Side-chain swaps in a minibinder against a Vibrio diguanylate phosphodiesterase

The surface we will look at belongs to a diguanylate phosphodiesterase from Vibrio. It is mostly helical, with nonpolar side chains lying among charged ones, and our 84-residue minibinder covered it with its first and third helices. Every structure here was computed, and every effect I report rests on a prediction, with nothing measured.

Here is the target: MCFLIEDYLNKSNGISLIDINYKLQEIVDIKGNNLGFEVLIDPRTLSRQAAEEVYSTEIKYPHMSRALVARLDRYINRYSDDFKGKHLFINLERSNLCDKYLLCDIVILKKSLEELKANLVVEITERNSCKSCSEIRKGFEFLQKQKVMLAADDYDLDSDFREKELLSGFYQFLKVEHSTEADHYSKVIELSKKTRTKLIIERVETKAARKKIMKNDVTFWGLQGFLYSTVFVNL

And here is the starting binder: MKFEGGRYILRLVIEGEVHRFSNPNRAETAKLALAFLVRRLFGDPLTMEEKRRIKEEGVRSVRREAPEFEDRFRRILDSFLADL

Modelled complex:
């Protein structure tokens, strides 16, 4: 049977998954040099209602994630020069870590990127999923054993149930949003000292935000947000 | 690999069973076969000797059917097994 059954991928609660388009959001270093991209849904192609239906389905059935991984594998092989030496970030709902087929496809994508001296990073999102299922833990252990790099997405500096995973070294990247709160970056620095993660600061939307980040003397690996480039792609 | 009815067909012979993969695109057909092999090696309670045998049978099948993909299959499967 074909890995991607066209009817299955095209039908999910009346939403055609083939109509979902993507964008590559740039991640840059302190000098503004490109480090790679995060793969995101292009919001211009979905209504709010359609996006909510896709997301609610994705928690239960990783249709979008399976389609994305297959499309990316084709895309990076076709446009390999654009990814040489880069980091490519994809999102995965924590609840989908129990999908062994998806995890194997992710490992294949990771190894394909490595042939380009590029790196796959899987961002684990924590918004609406079971925290402690044994199959989810097996999924983490499989990805860790296969040396897939992980990122903790949208980390809550005050209280995050992923803290034990972070301190145990499960994640190689830590993503936090820019904030103007007075003690925000002191919390970021303190957390960064406890872990050996590469820090990414998100939602850098203006030059003023960048200046504030620089004033706080925080060591980061990358920056991303509306201040930087976005490339819209047909995957 | 055969091309019939607008589709490529790749056959893997694994432990005496024939597994067929089909797609209009040649590279995509090979990817379906590779994904099958990785999933079998991950999901089954197999000894390393059994996993190595399945890998070699898969690589041998690809050598016969689509030799241009043999090296990539071997590299990816070897890397996958080394990390188990």
């Amino acid at each position: 049977m074909c890995f991607l059954i066209e009817d299955y991928l095209n039908k999910s609660n009346g939403i055609s998954l083939i109509d979902i388009n993507y964008k590559l959001q740039e991640i840059v270093d302190i000098k503004g040099n490109n480090l790679g991209f995060e793969v995101l849904i292009d919001p211009r192609t979905l209504s709010r209602q359609a996006a909510e239906e896709v997301y609610s389905t994705e928690i239960k059935y990783p249709h979008m994630s399976r389609a994305l991984v297959a499309r990316l594998d084709r895309y990076i092989n076709r446009y390999s020069d654009d990814f040489k030496g880069k980091h490519l970030f994809i999102n995965l709902e924590r609840s989908n870590l129990c999908d062994k087929y998806l995890l194997c496809d992710i490992v294949i994508l990771k190894k394909s990127l490595e042939e380009l001296k590029a790196n796959l990073v899987v961002e684990i999102t924590e918004r609406n999923s079971c925290k402690s299922c044994s199959e989810i833990r097996k999924g983490f252990e499989f990805l860790q054993k296969q040396k897939v790099m992980l990122a903790a997405d949208d980390y809550d500096l005050d209280s995050d149930f992923r803290e034990k995973e972070l301190l145990s070294g499960f994640y190689q990247f830590l993503k936090v949003e820019h904030s103007t709160e007075a003690d925000h970056y002191s919390k970021v620095i303190e957390l960064s000292k406890k872990t050996r993660t590469k820090l990414i600061i998100e939602r850098v939307e203006t030059k003023a935000a960048r200046k504030k980040i620089m004033k706080n003397d925080v060591t980061f690996w990358g920056l991303q947000g509306f201040l930087y480039s976005t490339v819209f792609v047909n995957l | 690999m055969k091309f019939e009815g607008g589709r490529y067909i790749l056959r893997l012979v694994i432990e005496g069973e024939v597994h067929r993969f089909s797609n209009p695109n040649r590279a995509e057909t090979a990817k379906l076969a590779l994904a099958f092999l990785v999933r079998r090696l991950f999901g089954d309670p197999l000894t390393m000797e059994e996993k190595r045998r399945i890998k070699e049978e898969g690589v041998r099948s690809v050598r016969r059917e689509a030799p241009e993909f043999e090296d990539r299959f071997r590299r990816i499967l070897d890397s996958f097994l080394a990390d188990l």

In each round, a script swapped residues in the baseline, meaning the best binder so far.

1. The first round changed leucine 32 to glutamate, alanine 35 to tryptophan and aspartate 83 to serine. Swapped into the baseline, these changes impaired predicted binding. In the first helix, Leu32 had made no lasting contact, and Ala35 had only grazed target Asp105 and Ile108. Asp83, in the third, had formed salt bridges with target Lys111 and Lys147. The variant could not be placed reliably, so crowding at 35 and lost charge pairing at 83 were both possible causes.

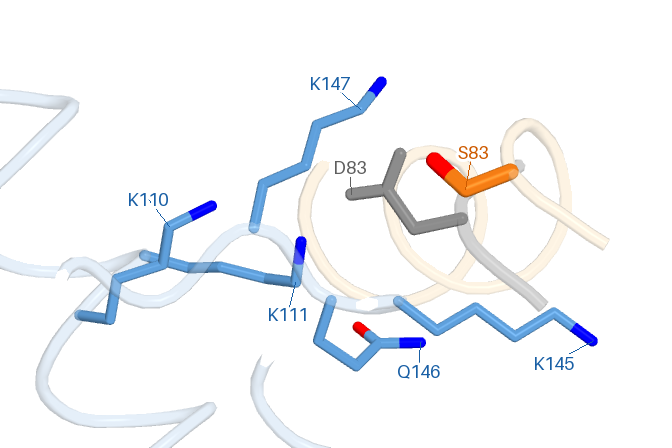
Aspartate 83 to serine is shown near target Lys111, Gln146 and Lys147, with the old side chain gray, the new one orange and target residues blue. Each close-up shows one of several predicted models, with close polar atoms joined by dashes; the text counts only contacts that most of the models share.

2. Next came lysine 31 to arginine. According to the prediction, this variant bound far better, and it became the baseline. From the first helix, Lys31 had paired with target Asp73. Arg31 lay against target Ala70 and Asp73 and paired with Asp105, perhaps helped by its longer reach and broad, flat tip. Other charges changed partners: binder Arg72 left target Glu115 for Asp73, and binder Arg39 lost its bridge to target Asp105.

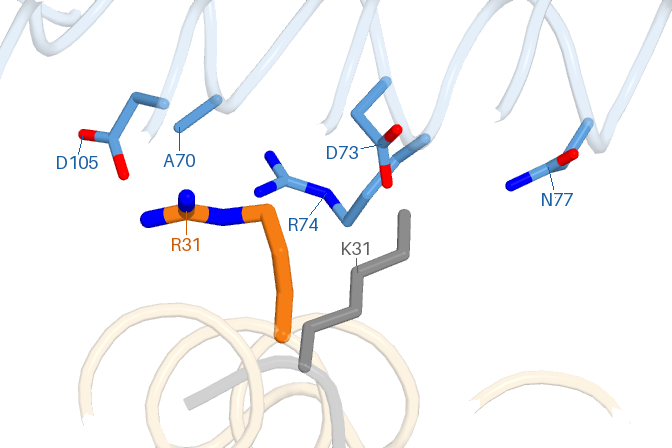
Lysine 31 to arginine is shown with target Ala70, Asp73 and Asp105.

3. With phenylalanine 80 to valine, predicted binding weakened sharply. From the third helix, Phe80 had rested on target Val107, Phe142 and Gln146, with a backbone hydrogen bond to the last. No dependable pose emerged, but valine was probably too short to cover that patch.

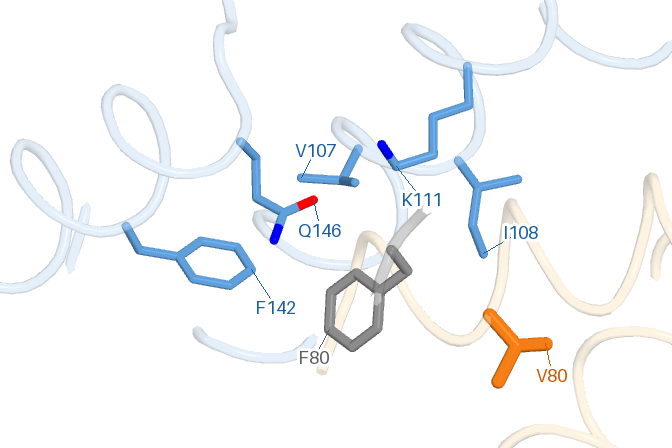
Phenylalanine 80 to valine is shown with target Val107, Phe142 and Gln146.

4. Then came phenylalanine 80 to histidine. All told, this variant was predicted to bind much more weakly. His80 only brushed target Lys111 and Gln146, and binder Asp83 lost its hold on that glutamine. A smaller, more polar ring seemed a poor match for the nonpolar surface.

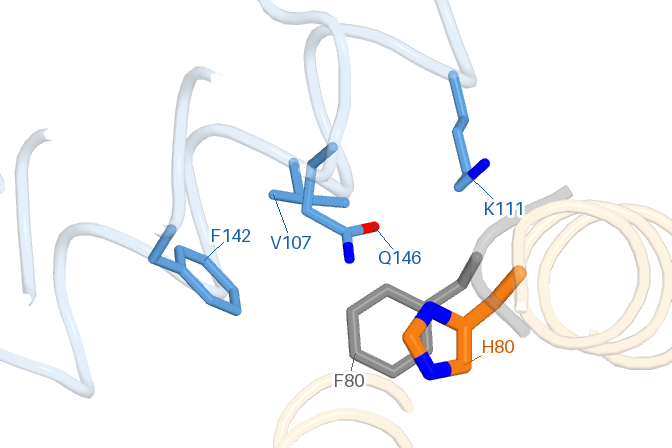
Phenylalanine 80 to histidine appears beside target Val107, Lys111, Phe142 and Gln146.

5. This round combined phenylalanine 42 to isoleucine, arginine 75 to asparagine and phenylalanine 80 to tryptophan. Modelled binding under these swaps was severely impaired. Phe42, in the first helix, had touched target Lys100, Cys104 and Phe142, while Arg75, in the third, had paired with target Glu115. Both aromatic contacts and a charge pair were disturbed together, and without a trustworthy pose I cannot divide the blame.

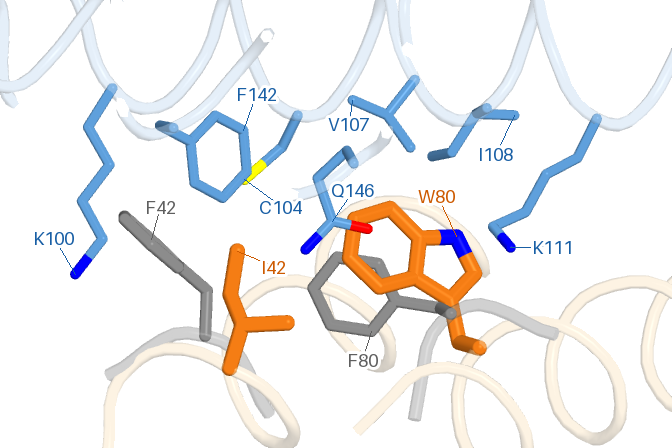
Phenylalanine 80 to tryptophan and phenylalanine 42 to isoleucine appear with target Lys100, Cys104, Val107 and Phe142.

6. Swapped into the baseline, isoleucine 76 to valine impaired predicted binding. Both side chains leaned on target Lys111 from the third helix, so the contacts did not explain the loss. Valine, one carbon smaller, may have fitted less snugly.

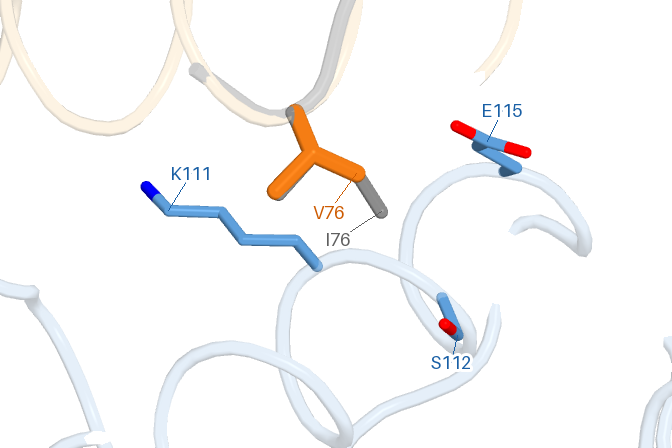
Isoleucine 76 to valine is shown with target Lys111, Ser112 and Glu115.

7. Here the swaps were glutamate 17 to arginine, arginine 31 to phenylalanine and aspartate 44 to glutamate. According to the prediction, the variant bound better, and all three entered the baseline. Phe31 gave up the salt bridge but spread across target Ala70, Asp73, Asp105 and Ile108. Arg17, on the third strand, gained a contact with target Phe3, while loop position 44 still had no steady partner. The pose shifted, bringing binder Asn25 into a hydrogen bond with target Arg74 and taking binder Phe80 off target Phe142. No single swap could claim the gain.

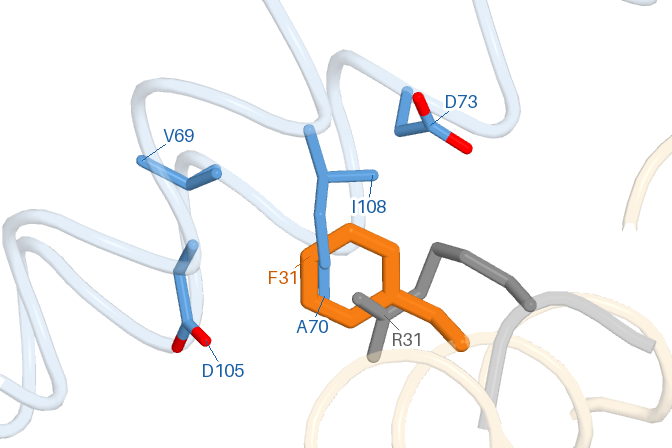
Arginine 31 to phenylalanine is shown among target Ala70, Asp73, Asp105 and Ile108.

8. With phenylalanine 31 to isoleucine, arginine 39 to tyrosine and phenylalanine 80 to tryptophan, computed binding weakened greatly. Arg39, in the first helix, had hydrogen-bonded to target Tyr8, touched Tyr101 and Cys104, and regained its bridge to Asp105. Tyrosine removed a like charge near target Arg66, but also ruled out that bridge. The pose was uncertain, and either phenylalanine swap could have mattered as much.

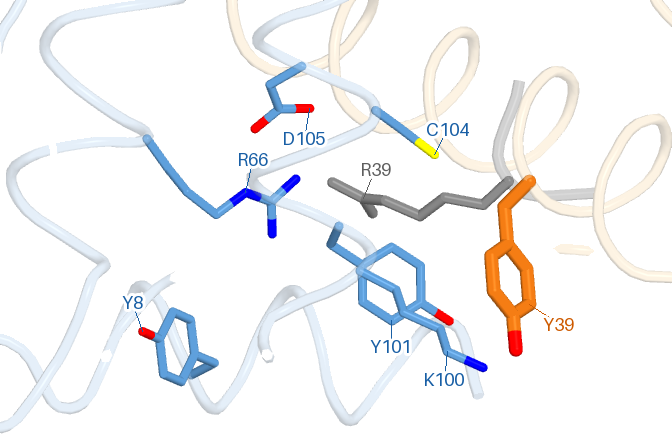
Arginine 39 to tyrosine appears with target Tyr8, Arg66, Tyr101 and Asp105.

9. Next was phenylalanine 80 to arginine. All told, the variant was expected to bind far more weakly. In this baseline, Phe80 had sat against target Val107, Ile108 and Lys111. No clear pose formed, but a positive charge would plausibly be unwelcome beside nonpolar side chains and a lysine.

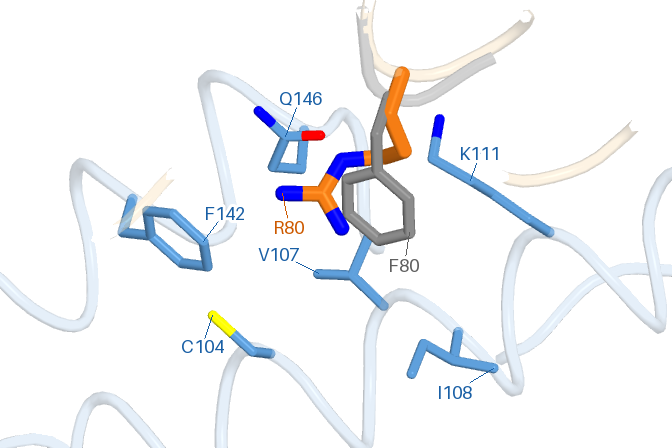
Phenylalanine 80 to arginine is shown with target Val107, Ile108 and Lys111.

10. Under phenylalanine 31 to asparagine and phenylalanine 80 to histidine, predicted binding was badly impaired. Both phenylalanines had touched target Ile108, and smaller, polar replacements presumably covered it less well, though there was no reliable pose to check.

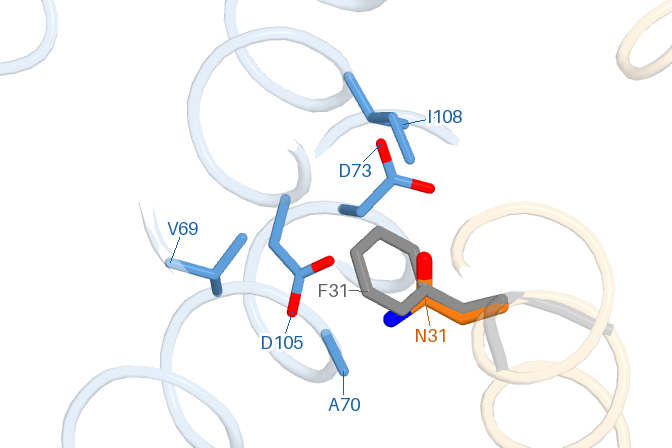
Phenylalanine 31 to asparagine appears with target Ala70, Asp73, Asp105 and Ile108.

11. Swapped into the baseline, alanine 35 to valine greatly impaired modelled binding. Ala35 had only skimmed target Asp105 and Ile108, yet the variant found no convincing placement. I would infer that the helix lay too close to the target there to admit a branched side chain. Light contact need not mean spare room.

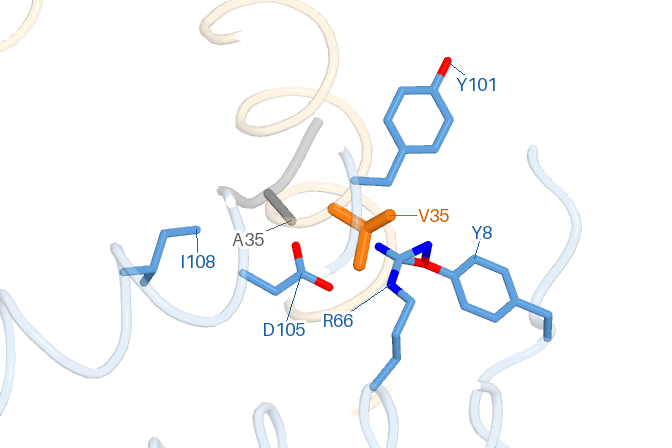
Alanine 35 to valine is shown near target Tyr101, Asp105 and Ile108.

12. On the second strand came arginine 7 to leucine. According to the prediction, this variant bound about as well as the baseline, which stayed in place. A salt bridge with target Asp7 gave way to packing against target Tyr8, apparently an even trade.

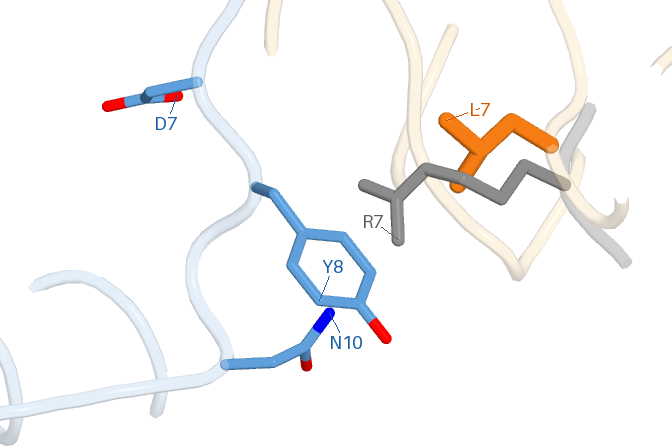
Arginine 7 to leucine is shown with target Asp7, Tyr8 and Asn10.

13. With valine 18 to leucine and arginine 20 to isoleucine, predicted binding fell steeply. On the third strand, Val18 had made backbone-to-backbone hydrogen bonds with target Met1 and Phe3 and touched Cys2. The pose shifted and Leu18 kept none of this, while position 20 only grazed the target before and after. Lost backbone pairing was a likely cause, though either swap might have triggered it.

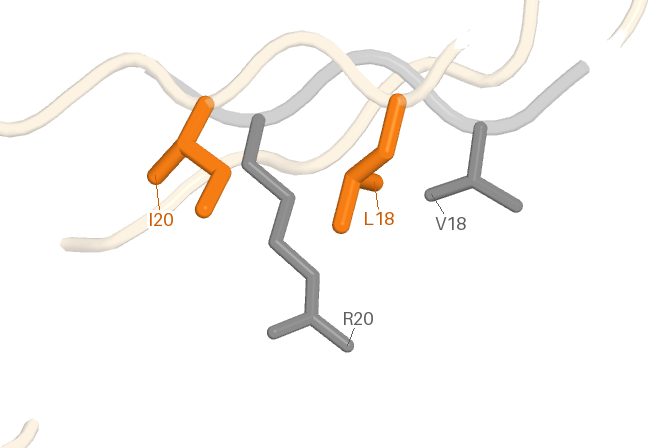
Arginine 20 to isoleucine and valine 18 to leucine are shown, with no target residue near enough to draw.

14. This round joined arginine 17 to tyrosine, arginine 20 to glutamine and serine 79 to glutamate. All told, the variant was computed to bind much more weakly. Arg17 had rested on target Phe3, Arg20 had brushed the same stretch, and Ser79, in the third helix, had hydrogen-bonded to target Lys111. Glutamate might seem a natural partner for that lysine, but with no credible pose the cause stayed open.

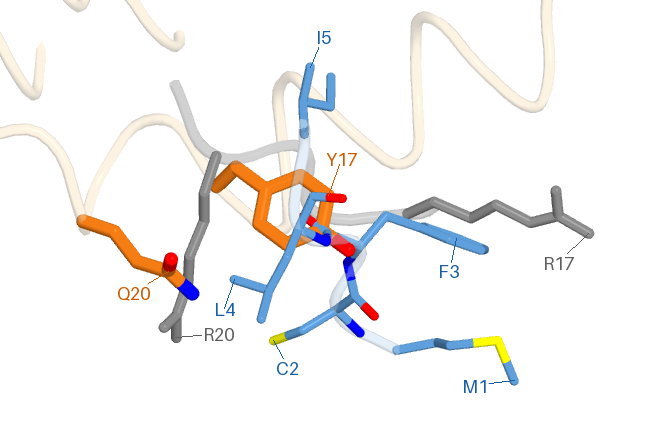
Arginine 20 to glutamine and arginine 17 to tyrosine appear beside target Met1 through Ile5.

15. Under phenylalanine 31 to leucine, predicted binding was heavily impaired. The variant had no settled pose, but this swap came alone, so nonpolar character was evidently not enough. Perhaps the stretch from target Ala70 to Asp105 suited a long side chain with a flat end, which phenylalanine and arginine both offered.

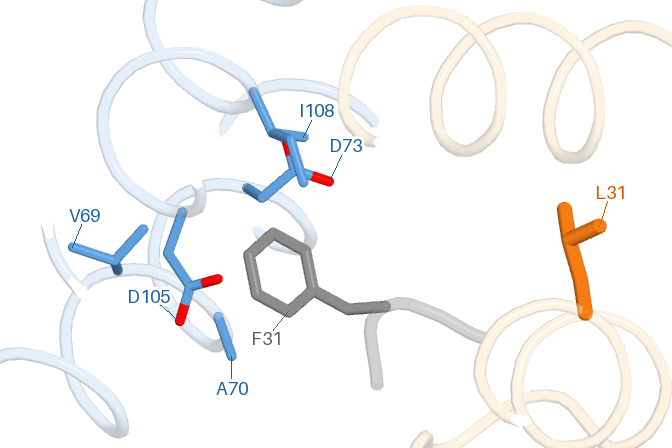
Phenylalanine 31 to leucine is shown with target Ala70, Asp73, Asp105 and Ile108.

16. Swapped into the baseline together, glycine 43 to phenylalanine and phenylalanine 80 to valine boosted predicted binding, and both were kept. At the end of the first helix, Gly43 had lacked a partner, whereas Phe43 lay on target Lys100, Cys104 and Phe142. Val80 retained only target Lys111, but the pose shifted and binder Phe42 picked up target Val107. Binder Arg39 lost both its bridge to target Asp105 and its closeness to Arg66. Recall that valine alone at 80 had been very costly in an earlier baseline. Here the first helix's rings may have taken over the nonpolar patch, though Phe43 was never tried alone.

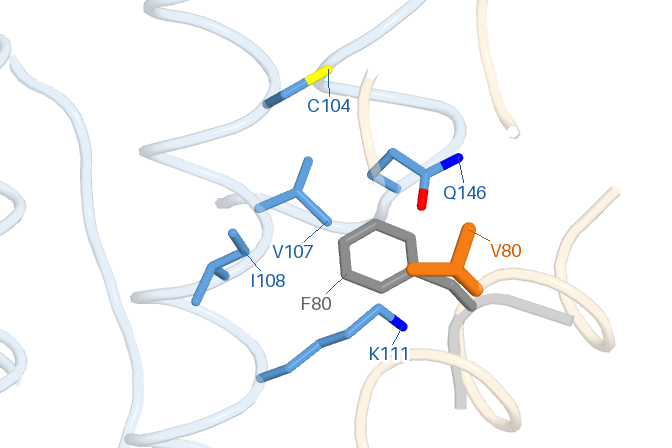
Phenylalanine 80 to valine appears with target Val107, Ile108 and Lys111.

17. Then came glutamate 28 to tryptophan and aspartate 83 to phenylalanine. According to the prediction, this variant bound far worse than the baseline. Glu28, in the first helix, had paired with target Arg74, and Asp83 with target Lys111. The pose was unresolved, but bulky, uncharged rings could not have kept either salt bridge.

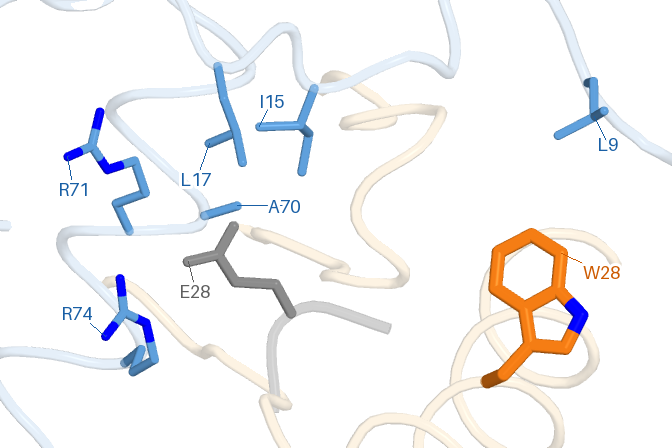
Glutamate 28 to tryptophan is shown near target Ala70, Arg71 and Arg74.

The best design overall came from round 16 and differed from the start by Arg17, Phe31, Phe43, Glu44 and Val80. Its interface was modelled with confidence, and it was predicted to bind far better than the starting binder.

Here is its sequence: MKFEGGRYILRLVIEGRVHRFSNPNRAETAFLALAFLVRRLFFEPLTMEEKRRIKEEGVRSVRREAPEFEDRFRRILDSVLADL

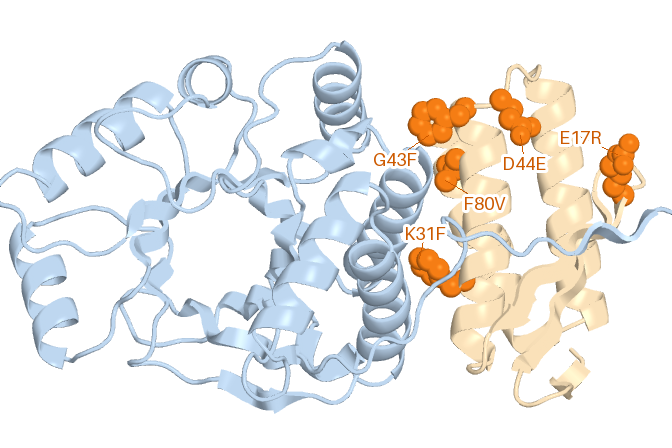
The whole final complex is shown with the target pale blue, the binder pale orange and the side chains that differ from the start as orange spheres.

So what did this target want? The predictions favored a first helix with a largely nonpolar face: Phe31 over target Ala70 and Ile108, Leu34 and Val38 around that isoleucine, Arg39 lying along target Tyr101, and Phe42 and Phe43 around target Phe142. Polar partners bordered that core, with binder Glu28, Arg72, Arg75 and Asp83 meeting target Arg74, Asp73, Glu115 and Lys111, respectively, and binder Ile76 and Ser79 also holding that lysine.

The predictions argued against leucine at binder position 31, enlarging Ala35, shortening Ile76 and putting polar residues at 80. Less directly, they discouraged disturbing the strand around binder Val18 or trading the bordering acids for aromatic rings. And they favored keeping target Val107 covered by a phenylalanine, accepting a small residue at binder position 80 only when a ring from the first helix did that job.